# Designing a minibinder against a staphylococcal SarA/Rot regulator

A leucine at the very end of the target chain marks one edge of this binding site. The rest is mostly helical, mixing aromatic and aliphatic side chains with polar and charged ones. The target is a SarA/Rot family transcriptional regulator from Staphylococcus pseudintermedius, possibly just one domain of it, and the binder is a helical minibinder of 94 residues.

Target sequence: MYTEIKKKYSLTYEELFILTFILEHQQETYNVKDIIRSSKFKPYYITKAMQKLKDFGFLTKKRNEQDERTVIIEVSKEQYEKIASLFNEIETLL

Starting binder: HPPPAAEILRRQLREIRPRLATDDPERILREVRRYVREVKPYLSKEEIAELAAAALSFYVRAARRDPSLSPAQRRRALRVAHRILHVMASVAGE

The predicted pose of the binder on its target:
Amino acid sequence: MYTEIKKKYSLTYEELFILTFILEHQQETYNVKDIIRSSKFKPYYITKAMQKLKDFGFLTKKRNEQDERTVIIEVSKEQYEKIASLFNEIETLL
Amino acid sequence: HPPPAAEILRRQLREIRPRLATDDPERILREVRRYVREVKPYLSKEEIAELAAAALSFYVRAARRDPSLSPAQRRRALRVAHRILHVMASVAGE
């Protein structure tokens, strides 16, 4: 018994957290450390989830030019709308 | 016939929505932990994850759209919603 999300994306708890964090804060950019800190999931799993979400086209990753250890994500208006549409589909499960 | 375990958990999660802004968060989290533990023998980890996703989507949108919530209540409901996701992930992985 699978959701349309599972069929299309196979999203994990970490990926869902990241996407809802984005929907909640509605910013154009996010520091990945802030997302990790607020998630209570291990950093490795958040970082892996970020890469999968980037590969699916929900966000763009960028390294800070002044500190290559700092990872920033960017979420365009188009990407935000894609995320919101996904959660409209998810809600039908409940 | 008896309701499927998924329908039981779905109903329990829907009934939490109006309590997110006002009820004791620790009581809510204890109830969610119990709900997930009770259905674990009957649901796969994937089924629990699907319901967690649906519940989180429902809680986040409900909190954003509820005009009766003060800004502080809205932030609290969103924080509790994310804590619920974390608890469900933790119990499902036990």

Every structure and binding outcome here is computed, and nothing has been measured. Each step mutates the current lead, meaning the best design so far, and is compared with it.

## 1. L78I

Q: L78, on the binder's helix 4, rests against target E24. Would L78I be likely to compromise the binder's hold on the target?

A: Unlikely; the predicted hold stays about the same. Isoleucine branches closer to the backbone but is equally large and still meets E24. Elsewhere, binder S57 loses its hydrogen bond to the backbone of target F87, at no evident cost. The starting design remains the current lead.

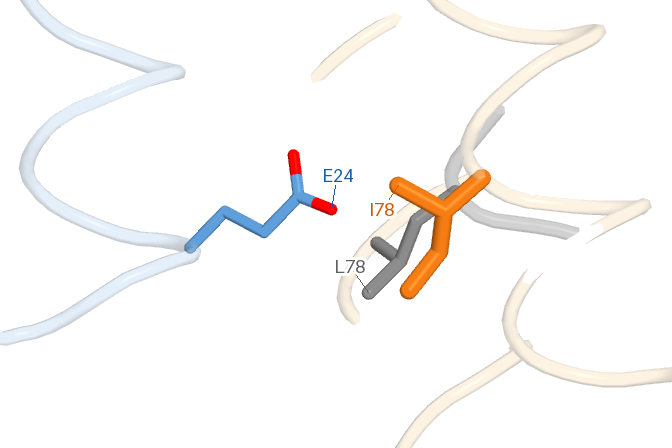
L78I beside target E24, with the old side chain in gray, the new one in orange and target residues in blue. Dashes in these pictures mark polar contacts in a single prediction; the discussion ignores those that don't recur across predictions.

## 2. M88D

Q: Binder M88, also on helix 4, only grazes target Y13. Could M88D weaken the interaction?

A: Yes, it is predicted to weaken it, and the mutation is dropped. The model cannot place this variant on the target with confidence, so there are no new contacts to read. Perhaps a charge is unwelcome beside the aromatic ring, or aspartate, a poor helix former, unsettles helix 4.

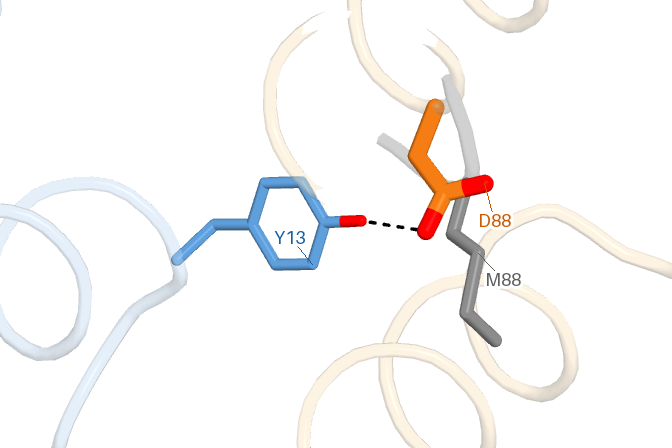
M88D on the binder, shown with target Y13.

## 3. A52I

Q: A52, on the binder's helix 3, lies against target Y13. Would you keep the A52I variant or drop it?

A: Either way; predicted binding hardly shifts. Isoleucine touches the same tyrosine and finds no other partner, which suggests room for a larger side chain but little reward for it. The current lead keeps alanine.

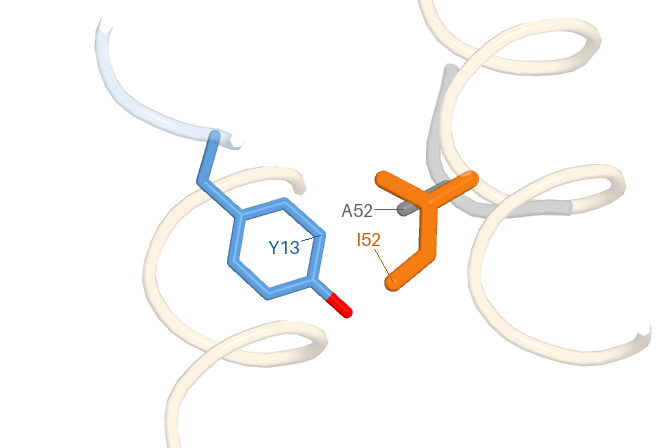
A52I on the binder, shown with target Y13.

## 4. R61Y

Q: R61, on the binder's helix 3, touches target N88 and E91, with a hydrogen bond to the former and a salt bridge to the latter. True or false: the R61Y variant binds less tightly than the current lead.

A: False; modelled binding is roughly equal. Tyrosine still lies against N88 and E91 but makes neither polar bond. Those bonds may be worth little on balance, or the broad ring may compensate for them. The mutation is not carried forward.

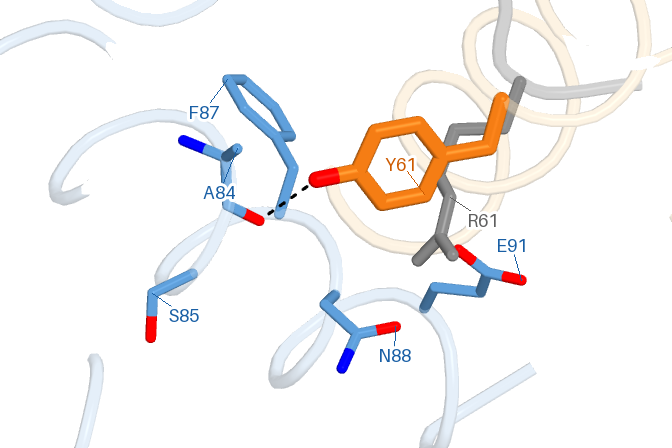
R61Y among target A84, S85, F87, N88 and E91.

## 5. H86L

Q: H86, on the binder's helix 4, leans on target K40. How does H86L affect the thermodynamic favourability of binding?

A: It is essentially unaffected in the prediction. Leucine contacts target F41 instead of K40. A hydrophobic side chain suits phenylalanine, but exchanging one contact for another seems to bring no net gain, and histidine stays.

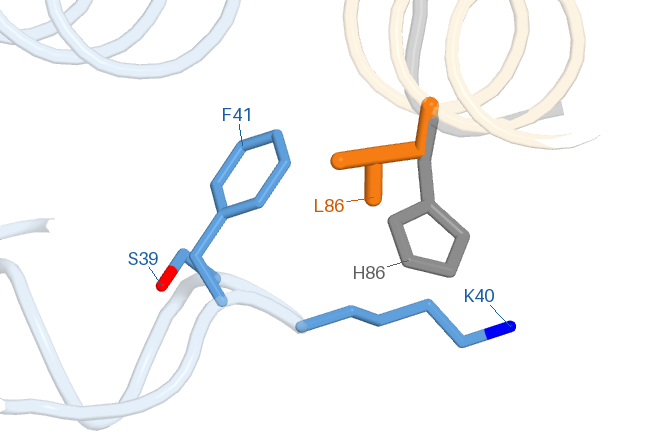
H86L near target S39, K40 and F41.

## 6. E46Q

Q: Binder E46, early in helix 3, sits against target K6. Good or bad for binding: E46Q?

A: Neither, by the prediction. The neutral glutamine leaves K6 and merely brushes target Y9, S10 and L11, while binder F58 loses touch with target E91. The glutamate had no salt bridge to K6, which may explain why its charge is dispensable. The current lead is unchanged.

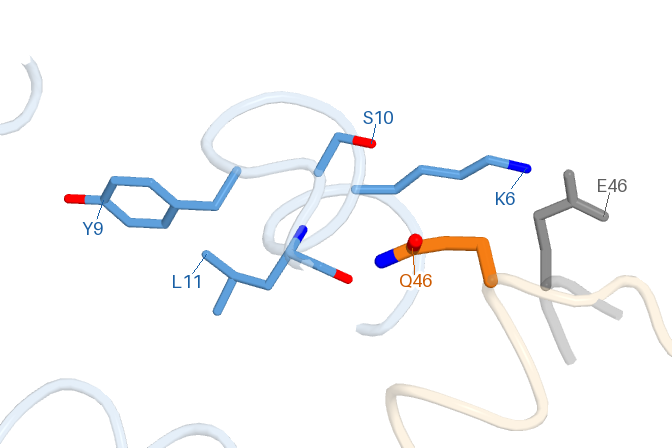
E46Q with target K6, Y9, S10 and L11.

## 7. S57A

Q: S57, in the middle of the binder's helix 3, nestles among target F87, I90 and E91 and hydrogen-bonds to the backbone of F87. Would S57A be likely to compromise the hold?

A: Unlikely; the hold is predicted to tighten, and this variant becomes the current lead. Alanine keeps the same neighbours without the hydrogen bond. A methyl group probably suits the hydrophobic F87 and I90 better than a hydroxyl, which must shed water to be buried. Alanine also favours a helix more than serine does.

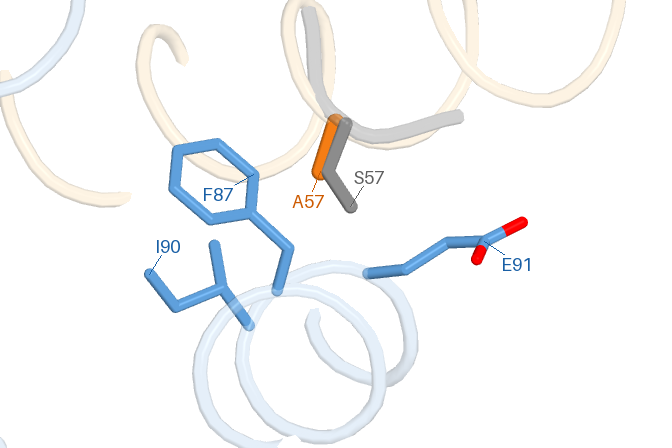
S57A against target F87, I90 and E91.

## 8. R61Q

Q: In the current lead, binder R61 touches target E91 and forms a salt bridge with it, but no longer bonds to target N88. Could R61Q weaken the interaction?

A: Unlikely; it is predicted to strengthen it, and the mutation joins S57A in the current lead. Glutamine lies against target F87 and E91 and hydrogen-bonds to N88. Binder R65, a helical turn along, now supplies the salt bridge to E91 and also bonds to N88. Some contacts lapse: binder L56 and H82 with target T20, and binder F58 with E91.

A plausible reading is that the shorter, neutral amide fits this spot while letting R65 pair with the acid. Tyrosine, tried before S57A, brought no such arrangement.

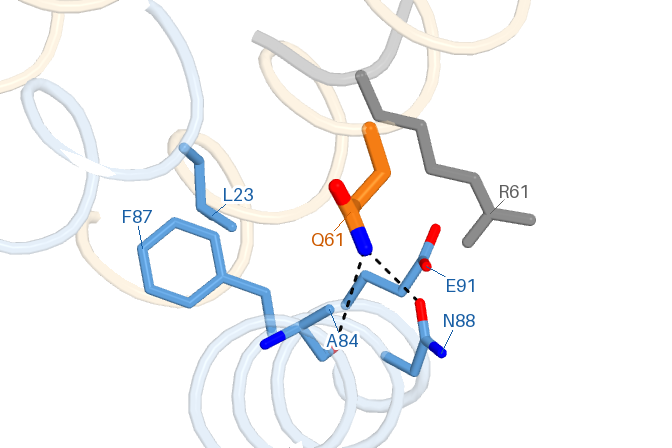
R61Q among target L23, A84, F87, N88 and E91.

## 9. R10E

Q: R10, on the binder's helix 1, rests on target L94 and hydrogen-bonds to the backbone of target L93. Would you keep the R10E variant or drop it?

A: Drop it; predicted binding suffers badly. Glutamate still touches L94, but the hydrogen bond is gone. Binder L13 and A55 part from L94 and binder A57 from target E91, although binder H86 gains target F41. The end of the target chain offers backbone carbonyls and, as modelled, a terminal carboxylate, so an acid probably meets repulsion where arginine was welcome.

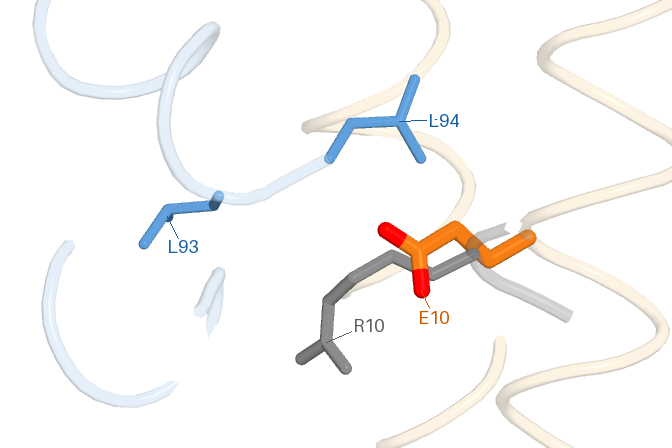
R10E beside target L93 and L94.

## 10. A89M

Q: A89, late in the binder's helix 4, touches target Y13. True or false: the A89M variant binds less tightly than the current lead.

A: False; the two are predicted to bind about equally. Methionine finds no lasting partner on the target. Binder H86 picks up Y13, perhaps covering the loss, and binder A53 lets go of target L16. Alanine is retained.

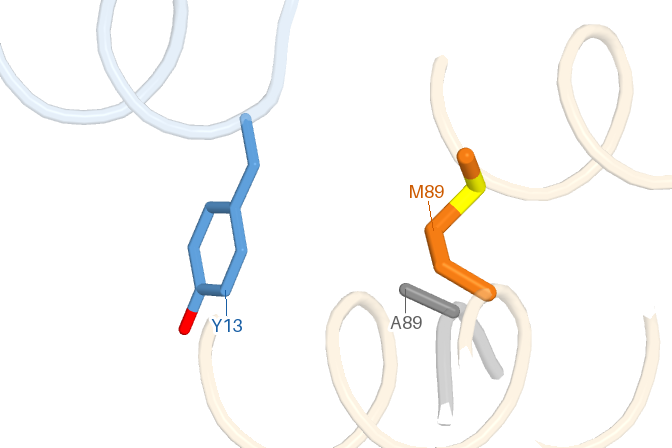
A89M on the binder, shown with target Y13.

## 11. A54K

Q: A54, on the binder's helix 3, is tucked against target L93 and L94. What does A54K do to the thermodynamic favourability of binding?

A: It goes down sharply in the prediction, and the mutation is discarded. Lysine reaches target I90 as well as both leucines, but binder R10 loses its bond to L93, and binder L13 and A55 lose L94. Binder L56 and H82 regain target T20 and binder H86 meets target F41, to no avail. A long, charged side chain probably crowds this hydrophobic patch and disturbs the seating of the target's tail.

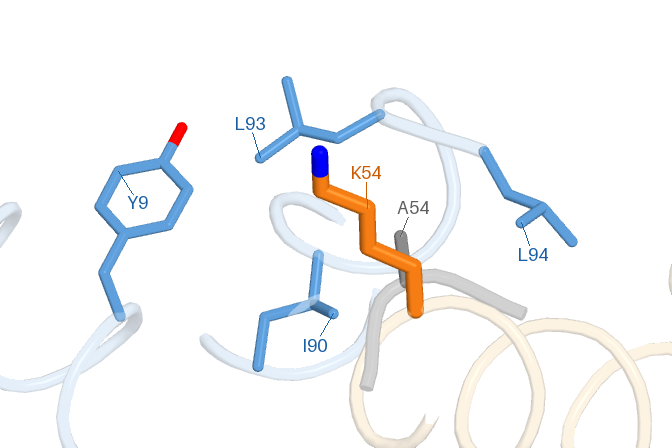
A54K among target Y9, I90, L93 and L94.

## 12. P25A

Q: P25, on the binder's helix 2, has no regular contact with the target. Good or bad for binding: P25A?

A: Neither; computed binding is much the same. Alanine makes no lasting contact either, so the position probably lies too far from the interface to matter. Proline stays.

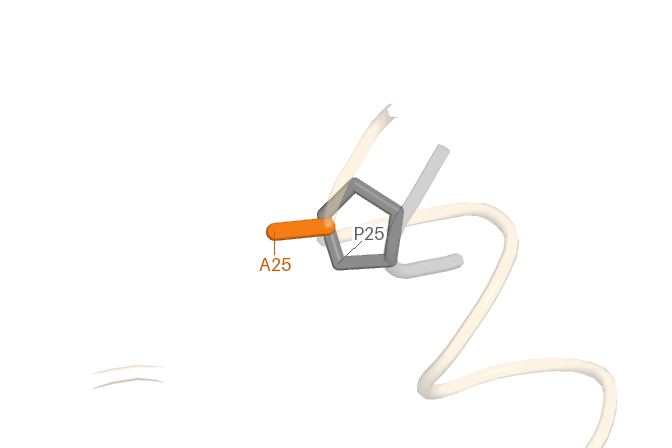
P25A on the binder, with no target residue near enough to be drawn.

## 13. L85Y

Q: L85, on the binder's helix 4, now lies against target Y13 and L16. Would L85Y be likely to compromise the hold?

A: Unlikely; the modelled hold tightens, and the current lead now carries S57A/R61Q/L85Y. The new tyrosine touches only Y13, but its surroundings adjust. Binder L56 also meets Y13, and binder H82 hydrogen-bonds to Y13 and target T20, while binder A53 loses L16 and binder A89 loses Y13. The gain may come from pairing aromatic rings and settling Y13 where its neighbours can engage it.

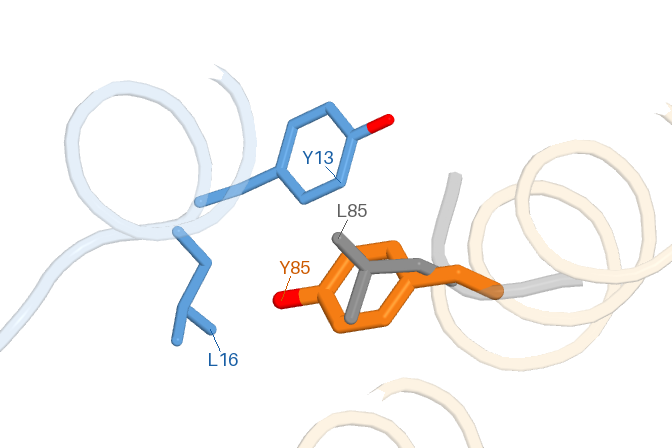
L85Y beside target Y13 and L16.

## 14. Q61R

Q: Binder Q61 touches target F87 and E91 and hydrogen-bonds to target N88. Could Q61R weaken the interaction?

A: Yes, it is predicted to weaken it greatly, so glutamine stays. Arginine recovers its salt bridge with E91 but gives up F87 and N88. Binder R65 loses its bonds to N88 and E91, and binder A55 loses target L94. As in step 8, arginine at 61 appears to compete with R65, whereas glutamine lets both positions contribute.

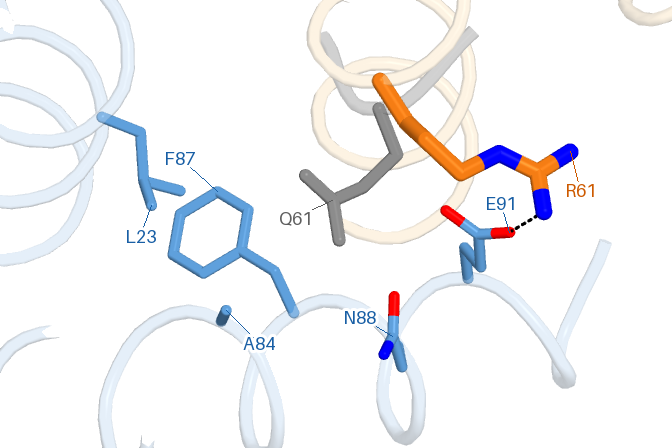
Q61R among target L23, A84, F87, N88 and E91.

## 15. R10L

Q: Binder R10 still rests on target L94 and bonds to the backbone of target L93. Would you keep the R10L variant or drop it?

A: Drop it; predicted binding suffers. The binder shifts on the target, leaving leucine only skimming target M1 and Y2. Binder L13 loses L94 and binder A54 loses both L93 and L94, while binder A49 meets target Y13 and binder E50 meets target K6 and Y13. Since a neutral replacement fares poorly too, repulsion is unlikely to be the whole story of step 9. Arginine's charge and hydrogen bonding probably help locate the target's tail.

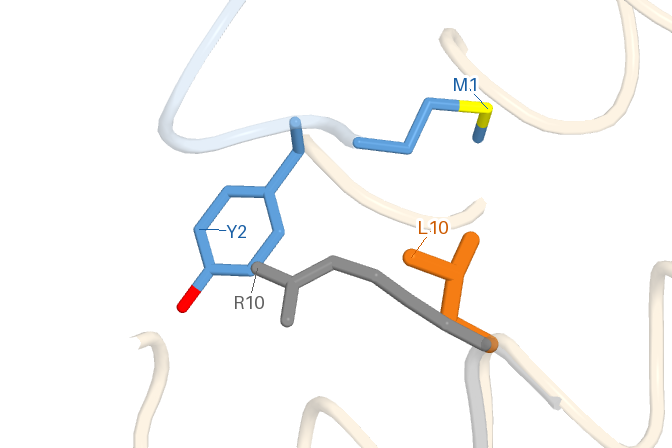
R10L with target M1 and Y2, the old binder laid onto the new pose.

## 16. L78I

Q: Binder L78 still rests against target E24, now in the S57A/R61Q/L85Y background. True or false: the L78I variant binds less tightly than the current lead.

A: False; it is predicted to bind more tightly and becomes the current lead. Isoleucine touches E24 just as leucine does, so the contacts do not explain the gain. The same mutation made no clear difference in step 1, suggesting that its value depends on the rest of the design.

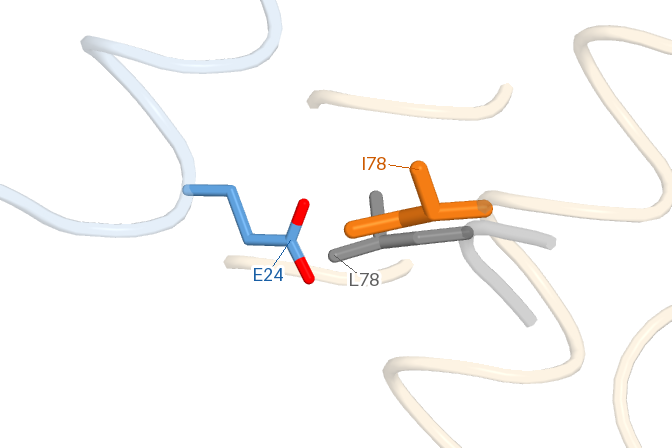
L78I beside target E24.

## The resulting design

The best design overall carries S57A/R61Q/L78I/L85Y. Its predicted binding is far better than that of the start, and its interface is modelled with confidence.

Final binder: HPPPAAEILRRQLREIRPRLATDDPERILREVRRYVREVKPYLSKEEIAELAAAALAFYVQAARRDPSLSPAQRRRAIRVAHRIYHVMASVAGE

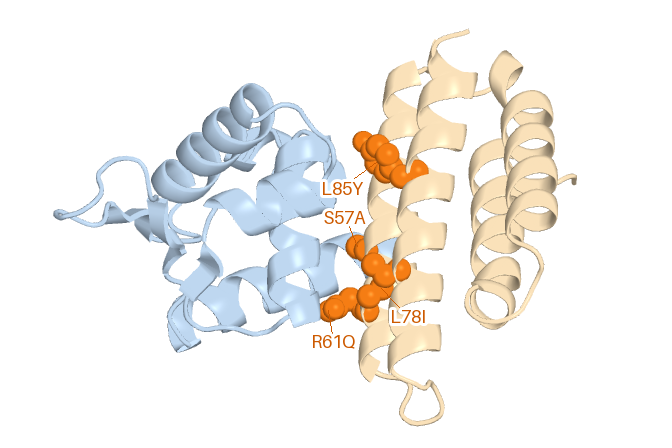
The whole final complex, with the target in pale blue, the binder in pale orange and the side chains that differ from the start as orange spheres.

## What the target wants

At the target's tail, the predictions favour a snug seat for L93 and L94. Binder A54 touches both, and binder R10, L13, R14, A55 and F58 surround L94, with R14 bonding to its backbone. Arginine is the best residue tried at binder position 10, although its bond to L93 is absent from the final model.

Around target F87, N88, I90 and E91, they favour a small nonpolar side chain at binder position 57 and a neutral amide at 61, leaving the salt bridge to binder R65.

Around target Y13, they favour tyrosine at binder position 85, supported by binder L56 and by the hydrogen bonds of binder H82 to target Y13 and T20. Isoleucine at binder position 78 is preferred against target E24, though only in the later background.

The changes tried at binder positions 25, 46, 52, 86 and 89 make little predicted difference. The predictions argue against glutamate or leucine at binder position 10, lysine at 54, a return to arginine at 61 and aspartate at 88.